Student: The target is a VRR-NUC domain-containing protein, with this sequence: MRTEKDIENYLKKKTKGLCLKFTSPGTIGVPDRIVVMNTGTFFVEVKAPGKKPRPSQVAMHKKIKEAGQHVWVVDSYESVDMALKEMENWV

The starting binder is a nanobody: QLQLVESGGGLVQAGGSMRLSCAASRNIIDNVVGWHRQAPGKQRELVAKIYDSGPRYADSVKGRFTISRDNTKNTVYLQMNSLKVEDTAVYYCAATNENGNFGYWGQGTQVTVSS

Modelled complex:
Amino acid sequence: MRTEKDIENYLKKKTKGLCLKFTSPGTIGVPDRIVVMNTGTFFVEVKAPGKKPRPSQVAMHKKIKEAGQHVWVVDSYESVDMALKEMENWV
Amino acid sequence: QLQLVESGGGLVQAGGSMRLSCAASRNIIDNVVGWHRQAPGKQRELVAKIYDSGPRYADSVKGRFTISRDNTKNTVYLQMNSLKVEDTAVYYCAATNENGNFGYWGQGTQVTVSS
């Protein structure tokens, strides 16, 4: 059975660019990763298979979207592949 | 679930205009809604999307296409002006799911621009 670490490692392996750990001391619920590609900079929340973001993470994702950015939640190799493909074409 | 139905496609001469509609089966205010297109032999591309914070466009359509939303009708529109032969494609309406991916798709509508 795949773990959150397996999903995170797959994201790092498949990213065509930088996949950096994102932290914001004193702020709860920030996404786990920033993906930096030639099309932009993107936020990614990594979860174990079938797991959903916690309420504090959902609240933060909403704030990020209100600020004009987007957050992908990935919990499988397929969702990672889909997110990265969408980032390549994100306008 | 969310169902999306496109309409408004067809044949138009270069330089002309066309308006596409995407009717949603429920409220889509919390979704990012985007128009994608796929020309023969090419990869599908996002050309326009709309957030609460406003619309965004691919460079290839900026200034010619306008995306808008009517929340009272759960409908998203794509106004396409100054159409070019290279705009010929199947146009798809899509909305984001809980993962942030475009996971809900319409059937597509053909737009053909003739010279």

Where on the target does it sit?

Tutor: The modelled site spans a strand from H70 to V74, helical residues on either side, including K62, K65, E66, S79, M82, A83 and E86, and the loop residues G68, W90 and V91. Numbering runs sequentially along each chain, with no antibody scheme. All structures and outcomes here are computed, and none is confirmed by experiment.

Student: With the starting design as the baseline, what does N101R in CDR3 do?

Tutor: It causes a large predicted loss. Binder N101 rests against target M82 and E86 and hydrogen-bonds to E86, while the arginine variant cannot be placed reliably. Arginine might seem a natural partner for glutamate, but its long, charged side chain may suit this partly nonpolar spot poorly.

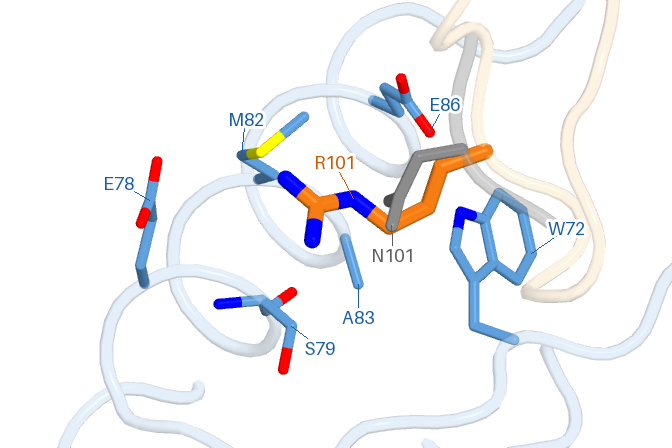
N101R is overlaid on the earlier design's pose, with the old side chain gray, the new one orange, and target W72, E78, S79, M82, A83 and E86 blue. In every panel, a dashed line is a polar contact in that particular model; the text follows the consensus of the predictions, so the two can differ.

Student: What about R56V+G100H, in CDR2 and CDR3?

Tutor: Predicted affinity is far lower. In the baseline, binder R56 lies against target G68 and hydrogen-bonds to its backbone, and the backbone of binder G100 bonds to target H70. The variant has no dependable pose. Histidine may crowd a space that fits glycine, but the two substitutions cannot be judged separately.

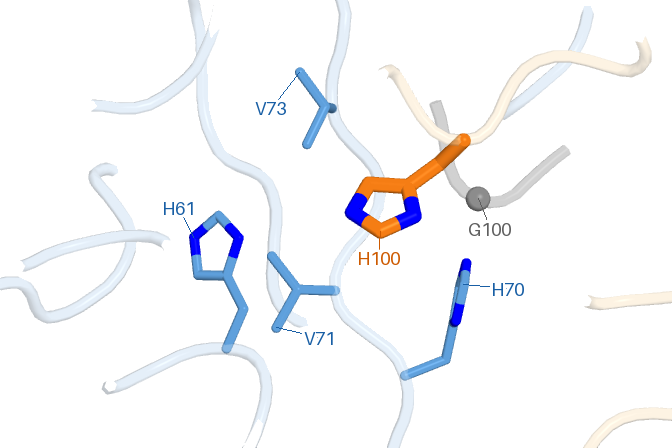
G100H is shown with target H61, H70, V71 and V73.

Student: And T96V, in CDR3?

Tutor: That is a predicted loss. Binder T96 only grazes target H70, yet with valine the binding arrangement becomes uncertain. Valine swaps a hydroxyl for a methyl, so the hydroxyl may help shape the loop, though the contacts do not show this.

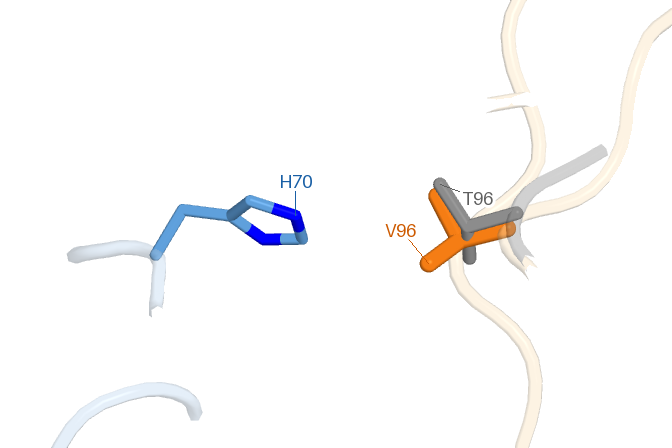
T96V is shown beside target H70.

Student: How does N99I fare, in the same loop?

Tutor: It brings a large predicted loss. Binder N99 pairs backbone to backbone with target V73, and its side chain also hydrogen-bonds to that backbone. Isoleucine cannot make the side-chain bond, but without a trustworthy pose for the variant, the cause stays open.

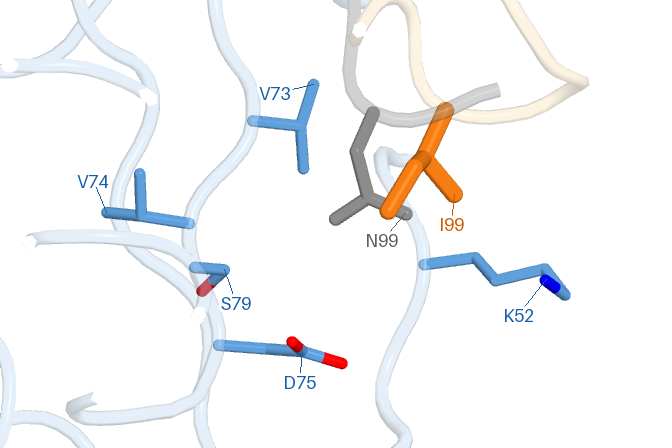
N99I is overlaid on the earlier design's pose, near target K52, V73, V74, D75 and S79.

Student: What happens with G54Y, in CDR2?

Tutor: Predicted affinity is far higher, and this variant becomes the baseline. Glycine has no consistent target contact, and tyrosine just brushes target E66. Elsewhere, binder R56 settles against target V91, and binder N99 gains a hydrogen bond to target D75. So light a touch hardly explains the gain; replacing flexible glycine may steady the loop.

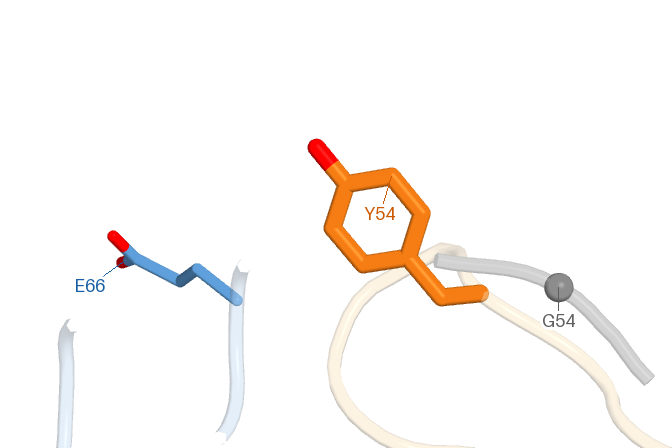
G54Y is shown beside target E66.

Student: What does N101F do on that baseline?

Tutor: It gives a large predicted gain and is carried forward. Phenylalanine gives up asparagine's hydrogen bond to target E86, but packs against W72, S79 and A83 as well as M82 and E86. The ring probably fills a largely hydrophobic pocket between strand and helix. Binder D30 also gains a backbone hydrogen bond to target K65, and binder Y51 meets target E66. Binder N99 trades its side-chain hydrogen bonds for packing against target V73.

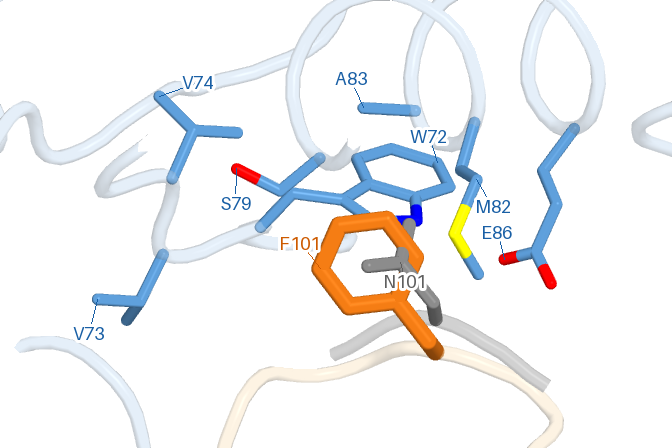
N101F is shown among target W72, V73, V74, S79, M82, A83 and E86.

Student: How about D52K+F101N, in CDR2 and CDR3?

Tutor: Together they lower predicted affinity. Binder D52 has no stable target contact, whereas lysine forms a salt bridge with target E66 but also approaches the like charge of target K62. Asparagine at 101 regains its bond to target E86 and loses most of the pocket packing, and binder D30 loses its links to target K62 and K65. Given the N101F result, removing the ring is the likely cost, while the lysine's own effect is unclear.

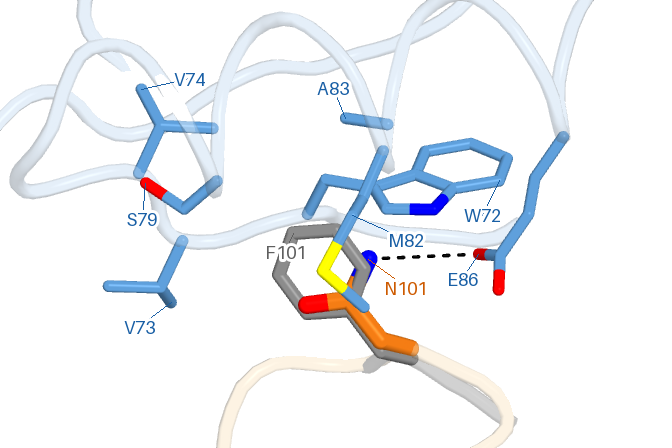
F101N is shown among target W72, V73, V74, S79, M82, A83 and E86.

Student: And Y57W, in CDR2?

Tutor: Predicted affinity is about the same, so the baseline stays. Either ring only skims target V91, and the larger one apparently finds nothing more to cover.

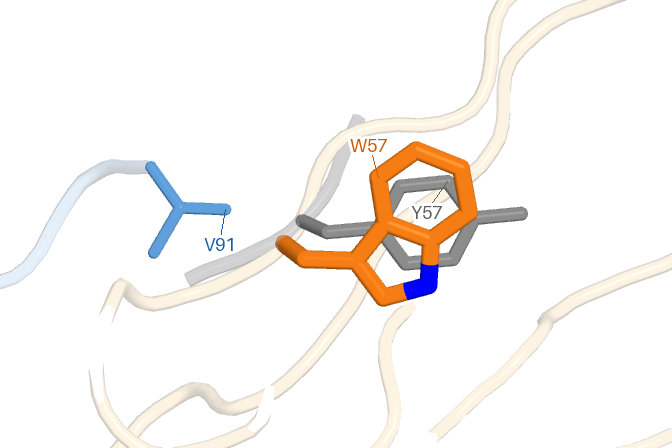
Y57W is shown beside target V91.

Student: What does F101Y do?

Tutor: The result is a predicted loss. Tyrosine keeps the ring's pocket contacts, adds target V73, and hydrogen-bonds to the backbones of target V73 and S79. Meanwhile, binder E98 loses a salt bridge with target K52. Burying a hydroxyl means stripping water from it, and the new bonds may not repay that cost or a small shift of the loop.

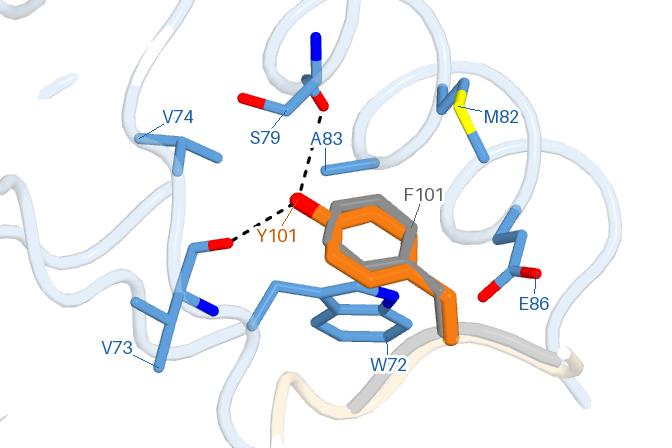
F101Y is shown among target W72, V73, V74, S79, M82, A83 and E86.

Student: What about P55T+R56G, both in CDR2?

Tutor: Predicted affinity is higher, and both substitutions join the baseline. Position 55 makes no lasting target contact before or after, and glycine at 56 hardly reaches target V91, where arginine packs. However, binder Y54 now lies against target A67 and G68. The pair may let the loop reshape and seat that tyrosine, though neither can take the credit alone. The gain comes despite binder Y51 leaving target E66 and binder E98 losing its salt bridge to target K52.

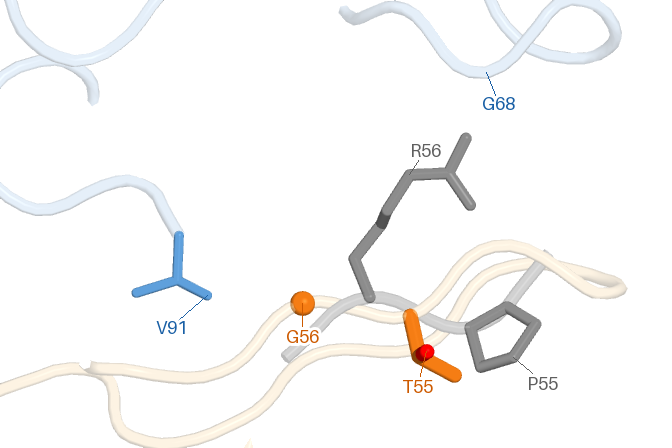
P55T+R56G is shown with target G68 and V91.

Student: How does F102Y fare, in CDR3?

Tutor: It produces a predicted loss. The backbone hydrogen bond to target E86 and the packing against target W90 survive, but packing against E86 goes. The added hydroxyl may keep the ring from sitting as closely.

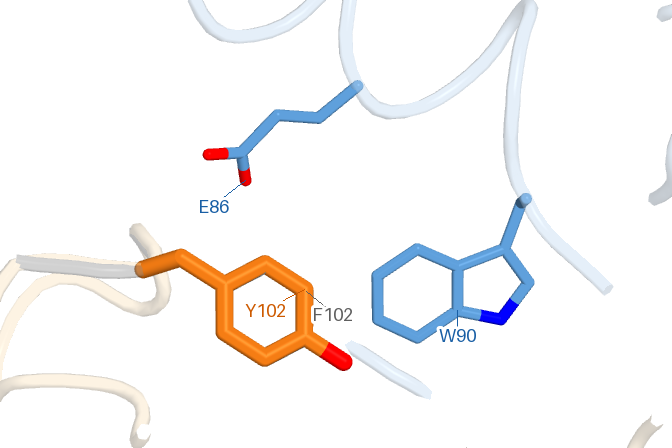
F102Y is shown with target E86 and W90.

Student: And N99G?

Tutor: Predicted affinity is essentially unchanged, and the baseline keeps asparagine. Glycine loses the packing against target V73 but retains the backbone pairing, which suggests that the main chain does the work here.

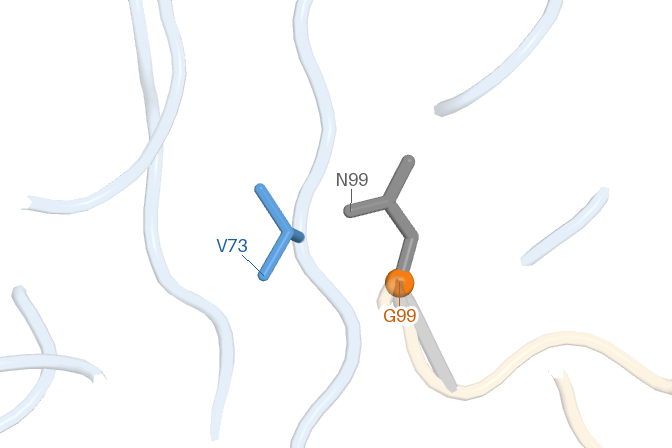
N99G is shown beside target V73.

Student: What about a larger side chain there, N99Y?

Tutor: There is no clear predicted gain or loss. Tyrosine reproduces both the backbone bond and the packing that asparagine makes with target V73, and is not adopted.

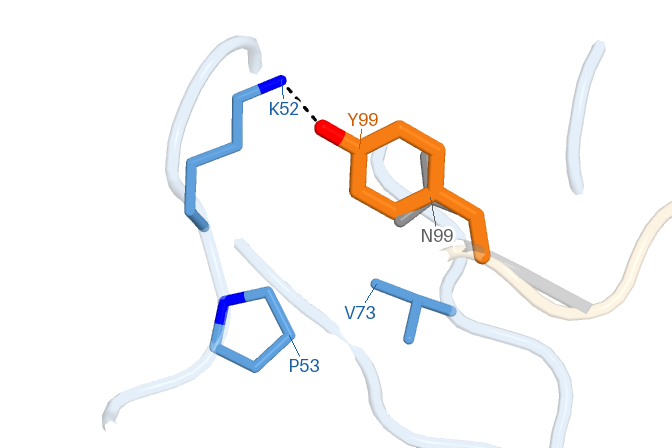
N99Y is shown with target K52, P53 and V73.

Student: What does Y51I do, in CDR2?

Tutor: The prediction stays about level, so tyrosine remains. Isoleucine keeps the contact with target K65 and adds G68. Binder V32 and T96 now pack against target H70, and binder D52 against target E66. Against that, hydrogen bonds are lost from binder Y54 to target E66 and from binder G100 to target W72. These changes plausibly cancel.

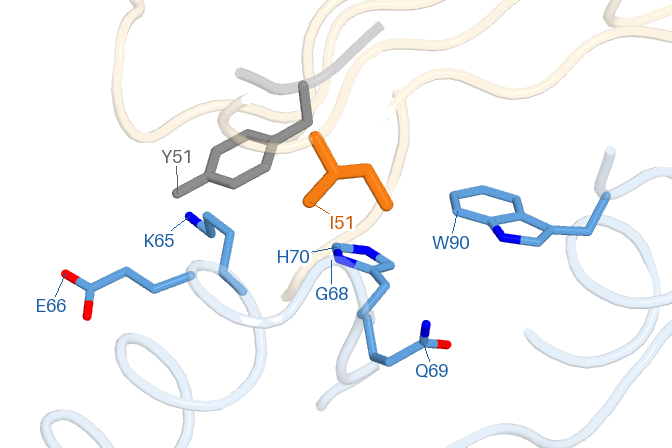
Y51I is shown with target K65, E66, G68, Q69, H70 and W90.

Student: How about F102W?

Tutor: Predicted affinity holds about steady, and the baseline stands. Like phenylalanine, tryptophan lies against target E86 and W90 and keeps the backbone bond to E86. Binder T96 gains packing with target H70, and binder F101 with target E86, to no evident benefit. Since this larger ring fits, size alone is unlikely to explain the F102Y result.

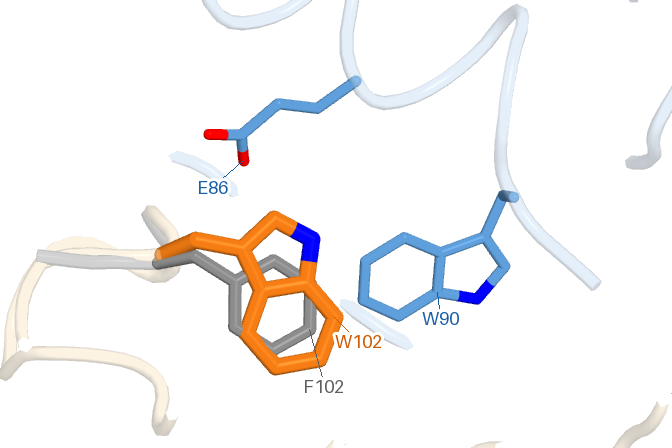
F102W is shown with target E86 and W90.

Student: And N99W?

Tutor: It is neutral in the prediction and is not kept. The backbone pairing and packing with target V73 both persist. With glycine, tyrosine and tryptophan all tolerated, neither bulk nor loss of the amide alone readily explains N99I. Isoleucine's branching next to the backbone may matter, or the starting design may simply be less forgiving than this baseline.

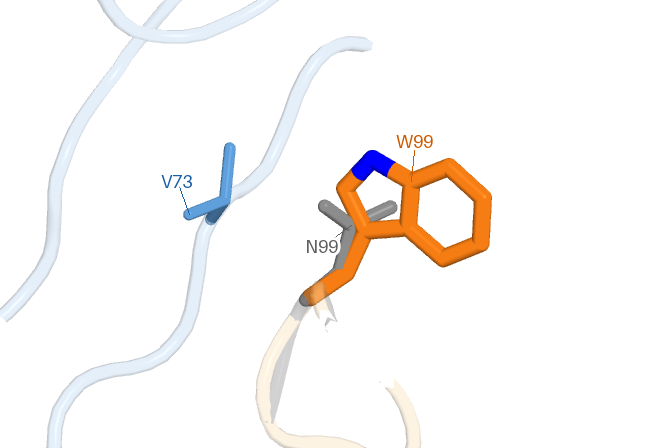
N99W is shown beside target V73.

Student: What happens with Y57V?

Tutor: Predicted affinity hardly moves, so tyrosine stays. Valine has the same glancing contact with target V91. Binder V32 gains packing with target H70, while binder F102 loses it with target E86. Together with Y57W, this suggests that the side chain at 57 contributes little.

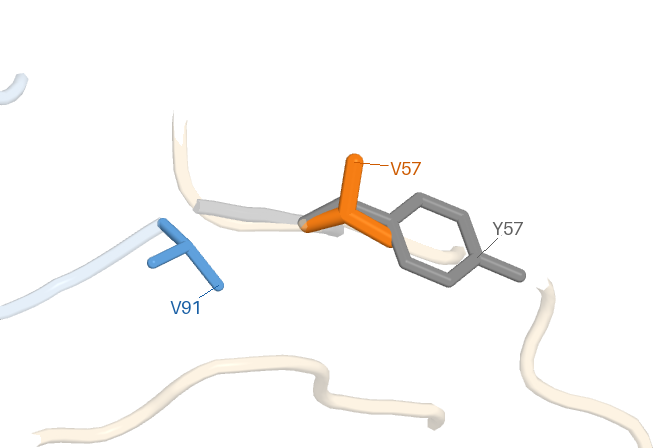
Y57V is shown beside target V91.

Student: Which design comes out best overall?

Tutor: It is G54Y+P55T+R56G+N101F, with a confidently modelled interface and far higher predicted affinity than the start. Its sequence is: QLQLVESGGGLVQAGGSMRLSCAASRNIIDNVVGWHRQAPGKQRELVAKIYDSYTGYADSVKGRFTISRDNTKNTVYLQMNSLKVEDTAVYYCAATNENGFFGYWGQGTQVTVSS

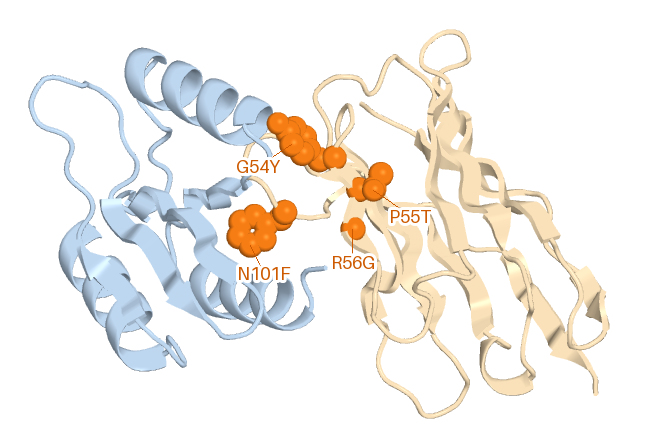
The whole final complex is shown with the target pale blue, the binder pale orange, and the side chains that differ from the start as orange spheres.

Student: So what does this target want from a binder?

Tutor: The predictions favor a nonpolar ring at binder position 101, with phenylalanine set among target W72, S79, M82 and A83. At 102 they favor phenylalanine or tryptophan against target E86 and W90. The backbone of binder 99 and 100 bonds to the target strand at H70, W72 and V73. Several side chains serve at 99, while glycine is the cautious choice at 100.

In CDR2 they favor tyrosine at 54 over target E66, A67 and G68, followed by threonine and glycine, with more freedom at 51 and 57. Binder D30 pairs with target K62, and binder L46 and K49 cover target W90 and V91, though no variant tests those binder positions.

The predictions argue against arginine, asparagine or tyrosine at 101 and tyrosine at 102, and, at least in the starting design, against T96V, N99I and R56V+G100H. In the pocket around binder 101, they favor hydrophobic fit over extra hydrogen bonds.